# Fitting a nanobody to a glycosyl transferase surface

How does a binder cover greasy side chains when charged ones lie right beside them? Burying nonpolar surface is usually favorable, but stripping water from a charge is costly unless a partner takes its place. This site, on a putative group 2 family glycosyl transferase from Lactobacillales, mixes both chemistries across helices, strands and loops.

The target sequence is: MKISIIMGIHNGEKRFETAVQSIFNQTYDNWEFIICDDASTDKTFEKLQGLYGQDSRFILLKNEKNVGLSATLNRCIEASSGEFIARMDDDDICYPERFERQVDYLFHHPEIDFVSSSIDIFDGEVVVGTRILLDFPSKKDLIWNSPFVHPVTMFRRDALLKVGGYRVSPETVRGQDYDLFMRLYSCEKKGGNILEPLFRYTIDQNTMKRRTFKARIGEMIIRYKGYRAMKVPFYNYVFIFKPLVAHLVTLVKRR

The starting nanobody is: QVQLVESGGGLVQAGDSLRLSCAASGRTFDIYAIAWFRQAPGKEREFVAAISWFGGEQYYADSVRGRFTISKDNAKNTVNLRMNSLKSEDTAIYYCAADTEDPLFEVVFPDLFDYWGQGTQVTVSS

A model of the two together, with the target as the first chain:
Amino acid sequence: MKISIIMGIHNGEKRFETAVQSIFNQTYDNWEFIICDDASTDKTFEKLQGLYGQDSRFILLKNEKNVGLSATLNRCIEASSGEFIARMDDDDICYPERFERQVDYLFHHPEIDFVSSSIDIFDGEVVVGTRILLDFPSKKDLIWNSPFVHPVTMFRRDALLKVGGYRVSPETVRGQDYDLFMRLYSCEKKGGNILEPLFRYTIDQNTMKRRTFKARIGEMIIRYKGYRAMKVPFYNYVFIFKPLVAHLVTLVKRR
Amino acid sequence: QVQLVESGGGLVQAGDSLRLSCAASGRTFDIYAIAWFRQAPGKEREFVAAISWFGGEQYYADSVRGRFTISKDNAKNTVNLRMNSLKSEDTAIYYCAADTEDPLFEVVFPDLFDYWGQGTQVTVSS
């Protein structure tokens, strides 16, 4: 069974080689790699073409303007031909057994439509910790927050197509993954997690910034739409306001 | 406000087990995650383990993974750290901290936590 790896990249000329090398190191070798450059202003696309342009396993795409990750990944999905879609970011590392383990998982769990894994958290120098996920998250687990790690998720292609891929909207500039997972569950698709870390996730100073008020409003909209689609009980709608409460606490502390 | 009280520290022998507890009170709905940090004399505070408040996802530093287990008692609003196979290098003051922002990226960096307990001493003798 073929894996279509999808990567959106913007100004990643110094990062993507290590990420792509981790794909070459996979024990599972039946893959194609779809990389869409989202209007980089550095030498990202030139370098991609030079390194991989002659490799038939690669499909290199370029957006004429910066359209954002959701739209960029949708373009990758459209170009895909594999039975599975695997996410990959340009600054992370897949451990060698990731694809073999995720394909085997989906083969032995025909009722599961996508799978992520626990991750190691890398600060650029060392692994600082490991995030351990729940085995089989339910709708209830999605009410609180996303119980999956998007950049290490493998989907059945048909499940992604059924929900129409990523939703492109002002509120999904951030949180496109949480939106997608709730829409999948609203269509009776189910996810699982491999508890062993299969992925090294890179964090940096930009991910340490506090969320803006606009981003928190966006998350509230995502929660409302997701909860409605999943038909959650009315008393769970209190969690829609969690991002606003967190923002107000931050403002009070800064005074 | 969120208030955190640690308990369960003490003196133990290498190889022993110990359980720390962190009781949270106040506006606990604001909490995203509870973390344990530790500080040995002359060193900076380092991340030990964290748990998401509502979801129960667990985070561990490499130095303690496989030996320490973090859990939450929802009835008591208490987070427990079970420390097995203790080593002399585990000797430190252990602090409970609460994060009221998104927990994924902030649980490993102590300067981003909003609320802190007073700390409890753990001493492991050989």

Every structure and binding outcome here is a computed prediction, with no measurement behind it. Residues are numbered sequentially along each chain, not by an antibody convention. Each variant is built on the baseline, meaning the best design so far.

## The CDR3 loop

Is the nanobody a worse binder after D102->W in CDR3? Yes, it is predicted to bind worse, so the baseline stays. The aspartate forms a salt bridge with target R211, whereas tryptophan offers only a backbone hydrogen bond. Binder T100 also loses its hydrogen bond to target K253. Giving up the charge pairing is a likely cost.

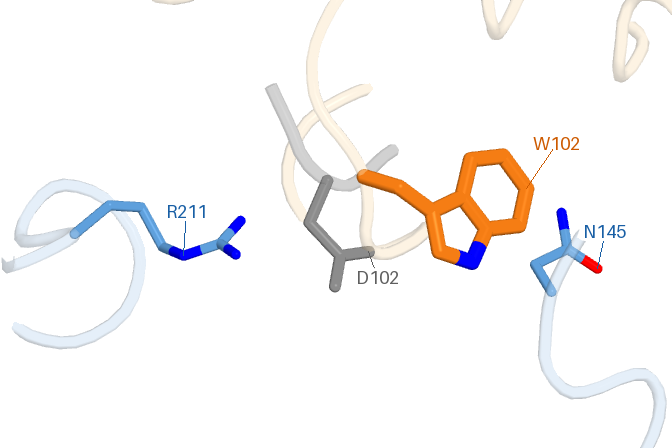
D102->W beside target N145 and R211, with the old side chain gray, the new one orange and target residues blue. Dashes in these pictures mark polar contacts in a single prediction; the description keeps to bonds found in a majority of the models.

Is the F109->W variant, also in CDR3, worth pursuing? Yes, it is predicted to bind better and becomes the baseline. Phenylalanine rests against target I203 and M208, while tryptophan keeps I203 and trades M208 for D123. The larger ring may fit this partly polar patch better, although binder T100, L112 and Y115 lose contacts.

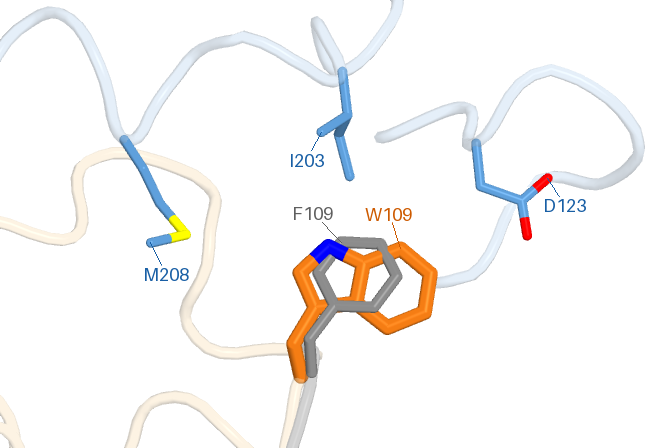
F109->W with target D123, I203 and M208.

## Around CDR1 and CDR2

Do F29->Y and Y32->V in CDR1, with Q58->A in CDR2, make the binder stickier? No, it is predicted to be far less sticky and is set aside. In the baseline, binder F29 lies against target V238, F239 and K242, binder Y32 also meets K242, and binder Q58 pairs backbones with target I132. The variant cannot be placed reliably on the target, so no single replacement can be blamed.

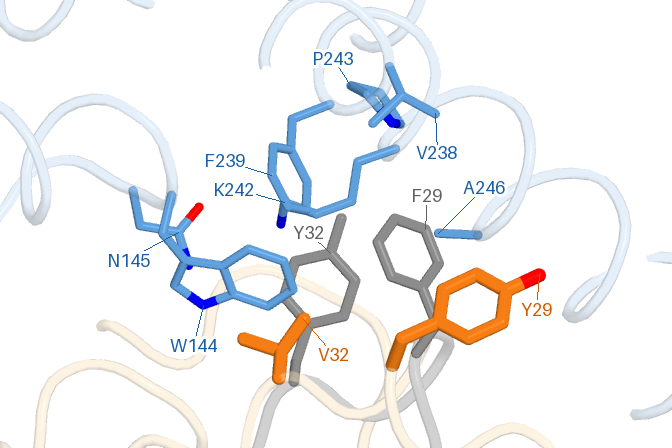
F29->Y and Y32->V near target W144, V238, F239 and K242.

Does binding suffer after F29->S in CDR1 and F54->G in CDR2? No, computed binding is about the same, and the baseline stands. Serine gives up F29's contacts, and glycine only grazes target W144, where F54 covers both W144 and F239. Binder W53 settles onto W144 and binder L112 onto target M208, which may compensate.

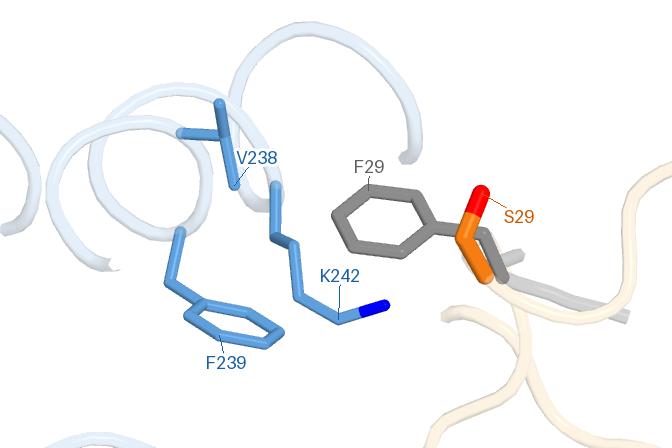
F29->S with target V238, F239 and K242.

Is the CDR1 pair F29->V and D30->Y worth pursuing? Not for binding, which is predicted to be essentially unchanged, so neither is kept. Valine retains only target F239. Tyrosine exchanges D30's backbone hydrogen bond to target K242 for packing against K242 and V245, perhaps replacing the surface its neighbor gives up.

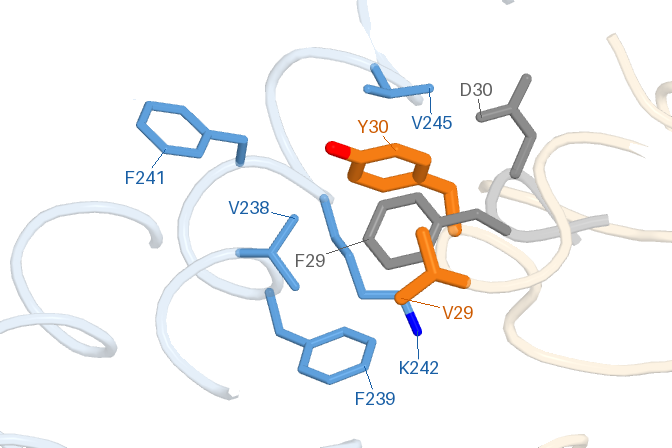
F29->V and D30->Y near target F239, K242 and V245.

Is the binder stickier with Y32->I in CDR1, E57->T in CDR2 and E101->R in CDR3? No, it is modelled as far less sticky, with no dependable binding arrangement, and is dropped. In the baseline, Y32 leans on target K242, while E57 and E101 form salt bridges with target R131 and R216, respectively. Removing both acids and putting a positive charge near R216 plausibly hurts, though the effects cannot be separated.

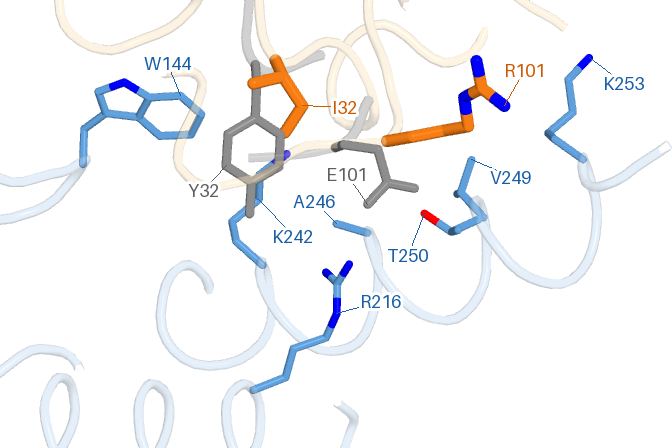
E101->R and Y32->I near target W144, R216, K242 and T250.

Does S52->D in CDR2 leave a worse binder than the baseline? No, it is predicted to bind about equally well, and the baseline stays. Neither serine nor aspartate holds a lasting target contact here. Binder F29 loses its hold on target V238 and K242 without evident cost.

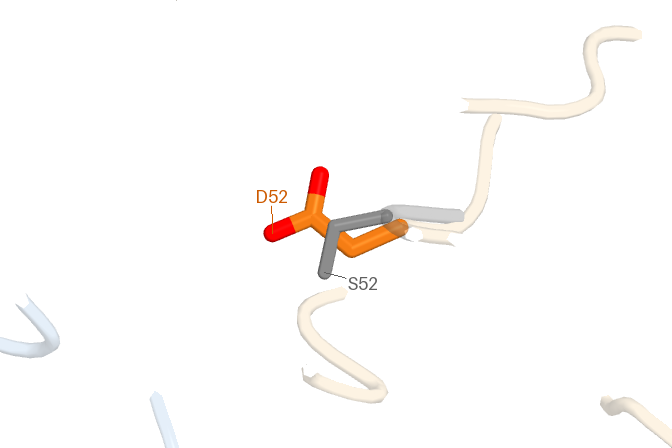
S52->D, with no target residue near enough to draw.

## CDR3 and the target's strands

Is a variant combining S52->D with the CDR3 replacements P103->D and F105->Y worth pursuing? Yes, predicted binding improves, and all three enter the baseline. D52 and D103, at positions previously without steady contacts, just brush target W144 and M208, respectively.

Y105 keeps the phenylalanine's packing against target I119 and Y201, adds I203, and hydrogen bonds to R131 instead of merely resting on it. A ring with a hydroxyl suits such mixed surroundings, but its contribution is not isolated. Meanwhile, binder F29 loses its packing.

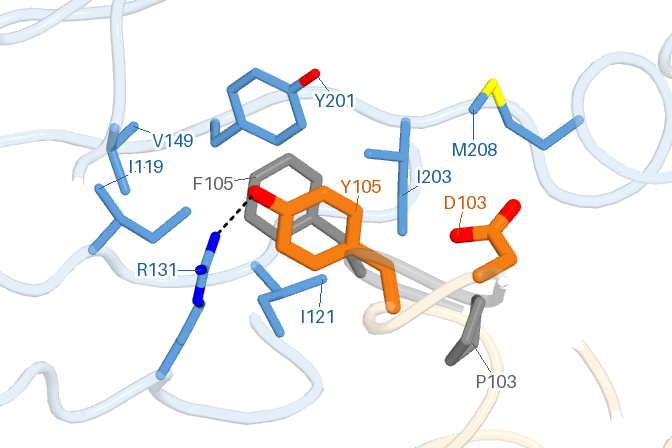
F105->Y and P103->D near target I119, R131, Y201, I203 and M208.

Does D102->Y in CDR3 make this binder stickier? No, it is predicted to be less sticky, so D102 stays. The aspartate now pairs with target K242, despite the like charge of target E219 nearby, whereas tyrosine finds no steady partner. Binder D103 gains a salt bridge to target R211, apparently too little to compensate. As with tryptophan, either lost charge or added bulk could be responsible.

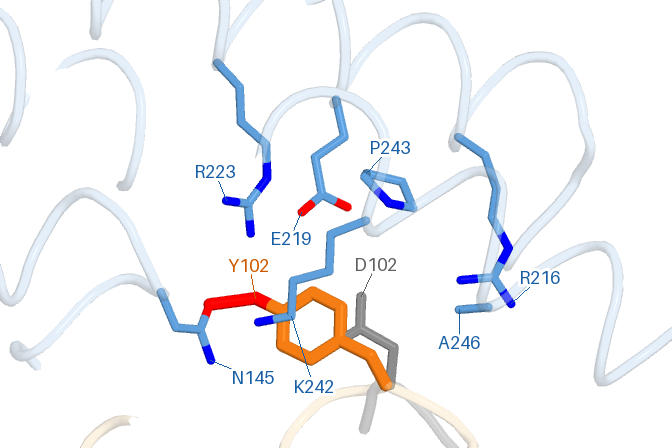
D102->Y near target R216, E219, R223 and K242.

Is the binder worse after Y59->E in CDR2, with E101->L and Y105->D in CDR3? Yes, it is predicted to be far worse and is discarded. In the baseline, Y59 lies against target I121 and R131, E101 bonds with target T250 and R255, and Y105 covers target I119, Y201 and I203. No trustworthy complex emerges for the variant. Putting charges on greasy patches and leucine among polar partners is a plausible mismatch.

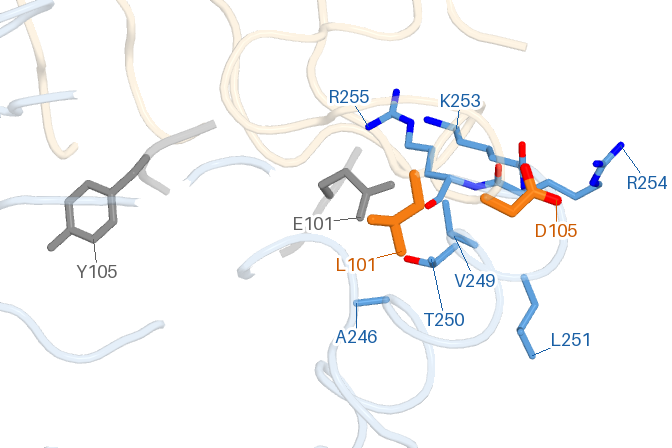
Y105->D and E101->L, with the variant laid onto the earlier design's pose and target T250, K253 and R255 among the residues drawn.

Is Y59->E worth pursuing when paired with L112->A in CDR3? No, computed binding is far worse, and the baseline holds. Glutamate keeps the tyrosine's partners, adds target T130 and even forms a salt bridge with target R131. However, binder Y105 loses its hydrogen bond to that arginine, and alanine gives up L112's contact with target K209. Either replacement could be responsible, and a new salt bridge evidently guarantees no gain.

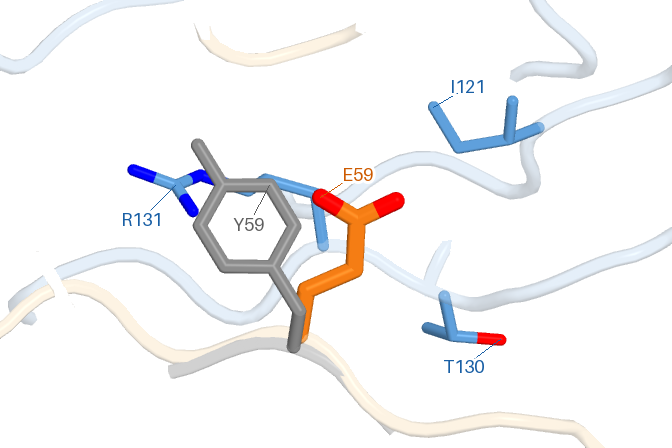
Y59->E with target I121, T130 and R131.

## The target's W144 patch and the ends of CDR3

Do Y32->F in CDR1 and L112->Y in CDR3 make the binder stickier? Yes, it is predicted to be stickier, and both are carried forward. Y32 touches target W144, K242 and A246 and hydrogen bonds to the K242 backbone, while phenylalanine only skims target N145. Binder position 112 shifts from target K209 to Q205, and binder D30 gains target V249. These contacts do not readily explain the improvement.

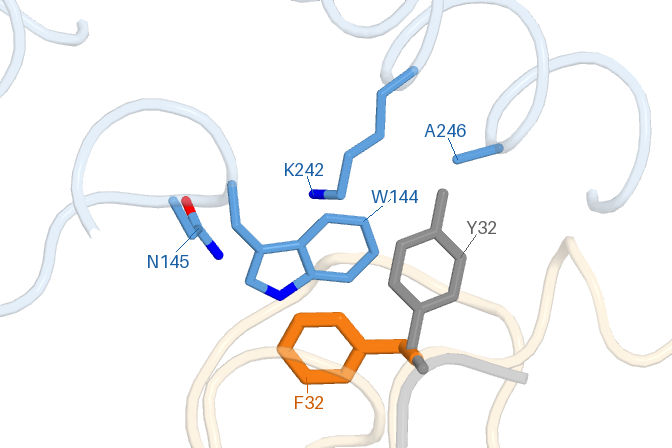
Y32->F with target W144, N145, K242 and A246.

Is the binder worse after F54->G alone in CDR2? No, it is predicted to bind better and becomes the baseline. Packing against target W144 dwindles to a light touch, but binder F32 reaches target A246, and binder E101 and D111 gain hydrogen bonds to target R216 and Q205, respectively. Removing the ring may let other loops settle. That benefit seems to depend on context, since the same replacement alongside F29->S, on an earlier baseline, is neutral.

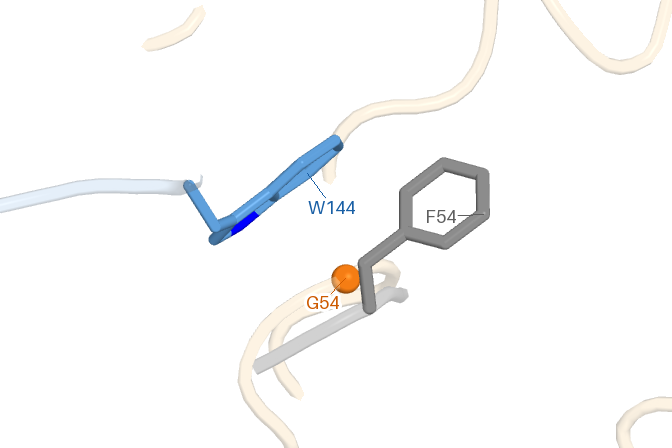
F54->G beside target W144.

Is the F113->M variant in CDR3 worth pursuing? Yes, modelled binding is better, and it is kept. Neither side chain stays in contact with the target, so the effect is presumably indirect. Binder F29 regains target V238, F239 and K242, while binder F32, Y60 and E101 lose contacts, leaving no clear explanation.

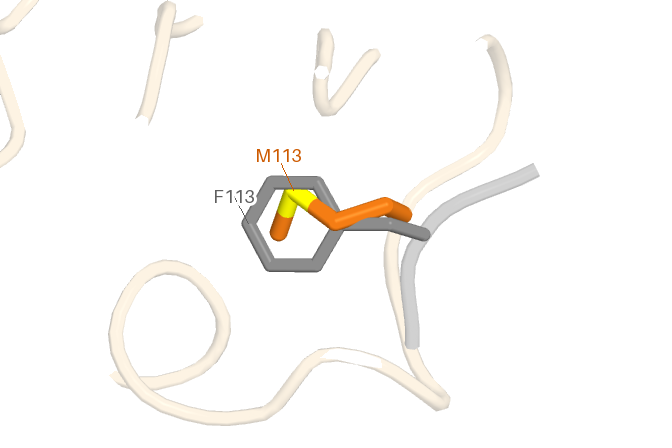
F113->M, with no target residue close enough to show.

Does T100->A in CDR3 make the binder stickier? No, it is expected to be less sticky, so threonine remains. Both side chains sit against target V249. Elsewhere, binder F29 lets go of target V238, F239 and K242, while binder I31, F32 and Y60 gain packing. Threonine may help position the loops, but the local contacts do not account for the loss.

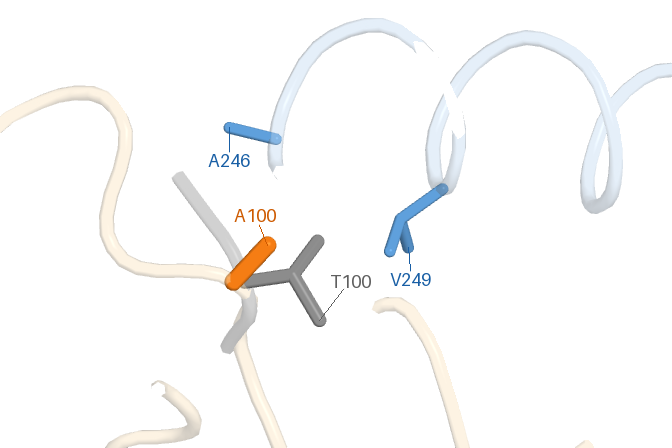
T100->A with target A246 and V249.

## The whole interface

The best design carries Y32->F, S52->D, F54->G, P103->D, F105->Y, F109->W, L112->Y and F113->M. It has a confidently modelled interface and is predicted to bind far better than the starting nanobody.

Its sequence is: QVQLVESGGGLVQAGDSLRLSCAASGRTFDIFAIAWFRQAPGKEREFVAAIDWGGGEQYYADSVRGRFTISKDNAKNTVNLRMNSLKSEDTAIYYCAADTEDDLYEVVWPDYMDYWGQGTQVTVSS

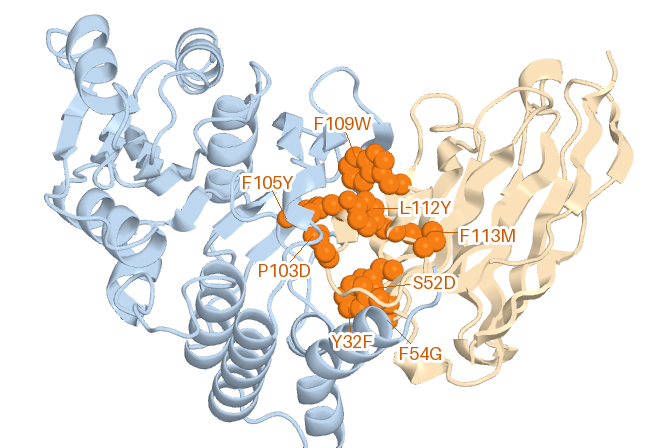
The final complex, with the target pale blue, the binder pale orange and side chains that differ from the start as orange spheres.

What does this target want from a binder? The predictions favor aromatic side chains at binder positions 105, 109 and 112, over target Y201, I203, Q205 and M208, although only tryptophan at 109 is tested alone. They also favor acids facing the target's arginines, with binder E57 at R131, E101 at R211 and R216, and D102 at R211. The evidence is most direct for D102. Binder Q58 and Y60 pair backbones with a target strand, and the Y59 ring between them covers target I121 and R131.

Bulk is not favored everywhere. In the later baselines, the predictions prefer glycine at binder position 54 and methionine at 113 to phenylalanine, and position 29 tolerates smaller residues in the combinations tried. They argue against aromatics at 102, alanine at 100, and combinations that strip away the interface acids or put acids in place of the rings at 59 and 105.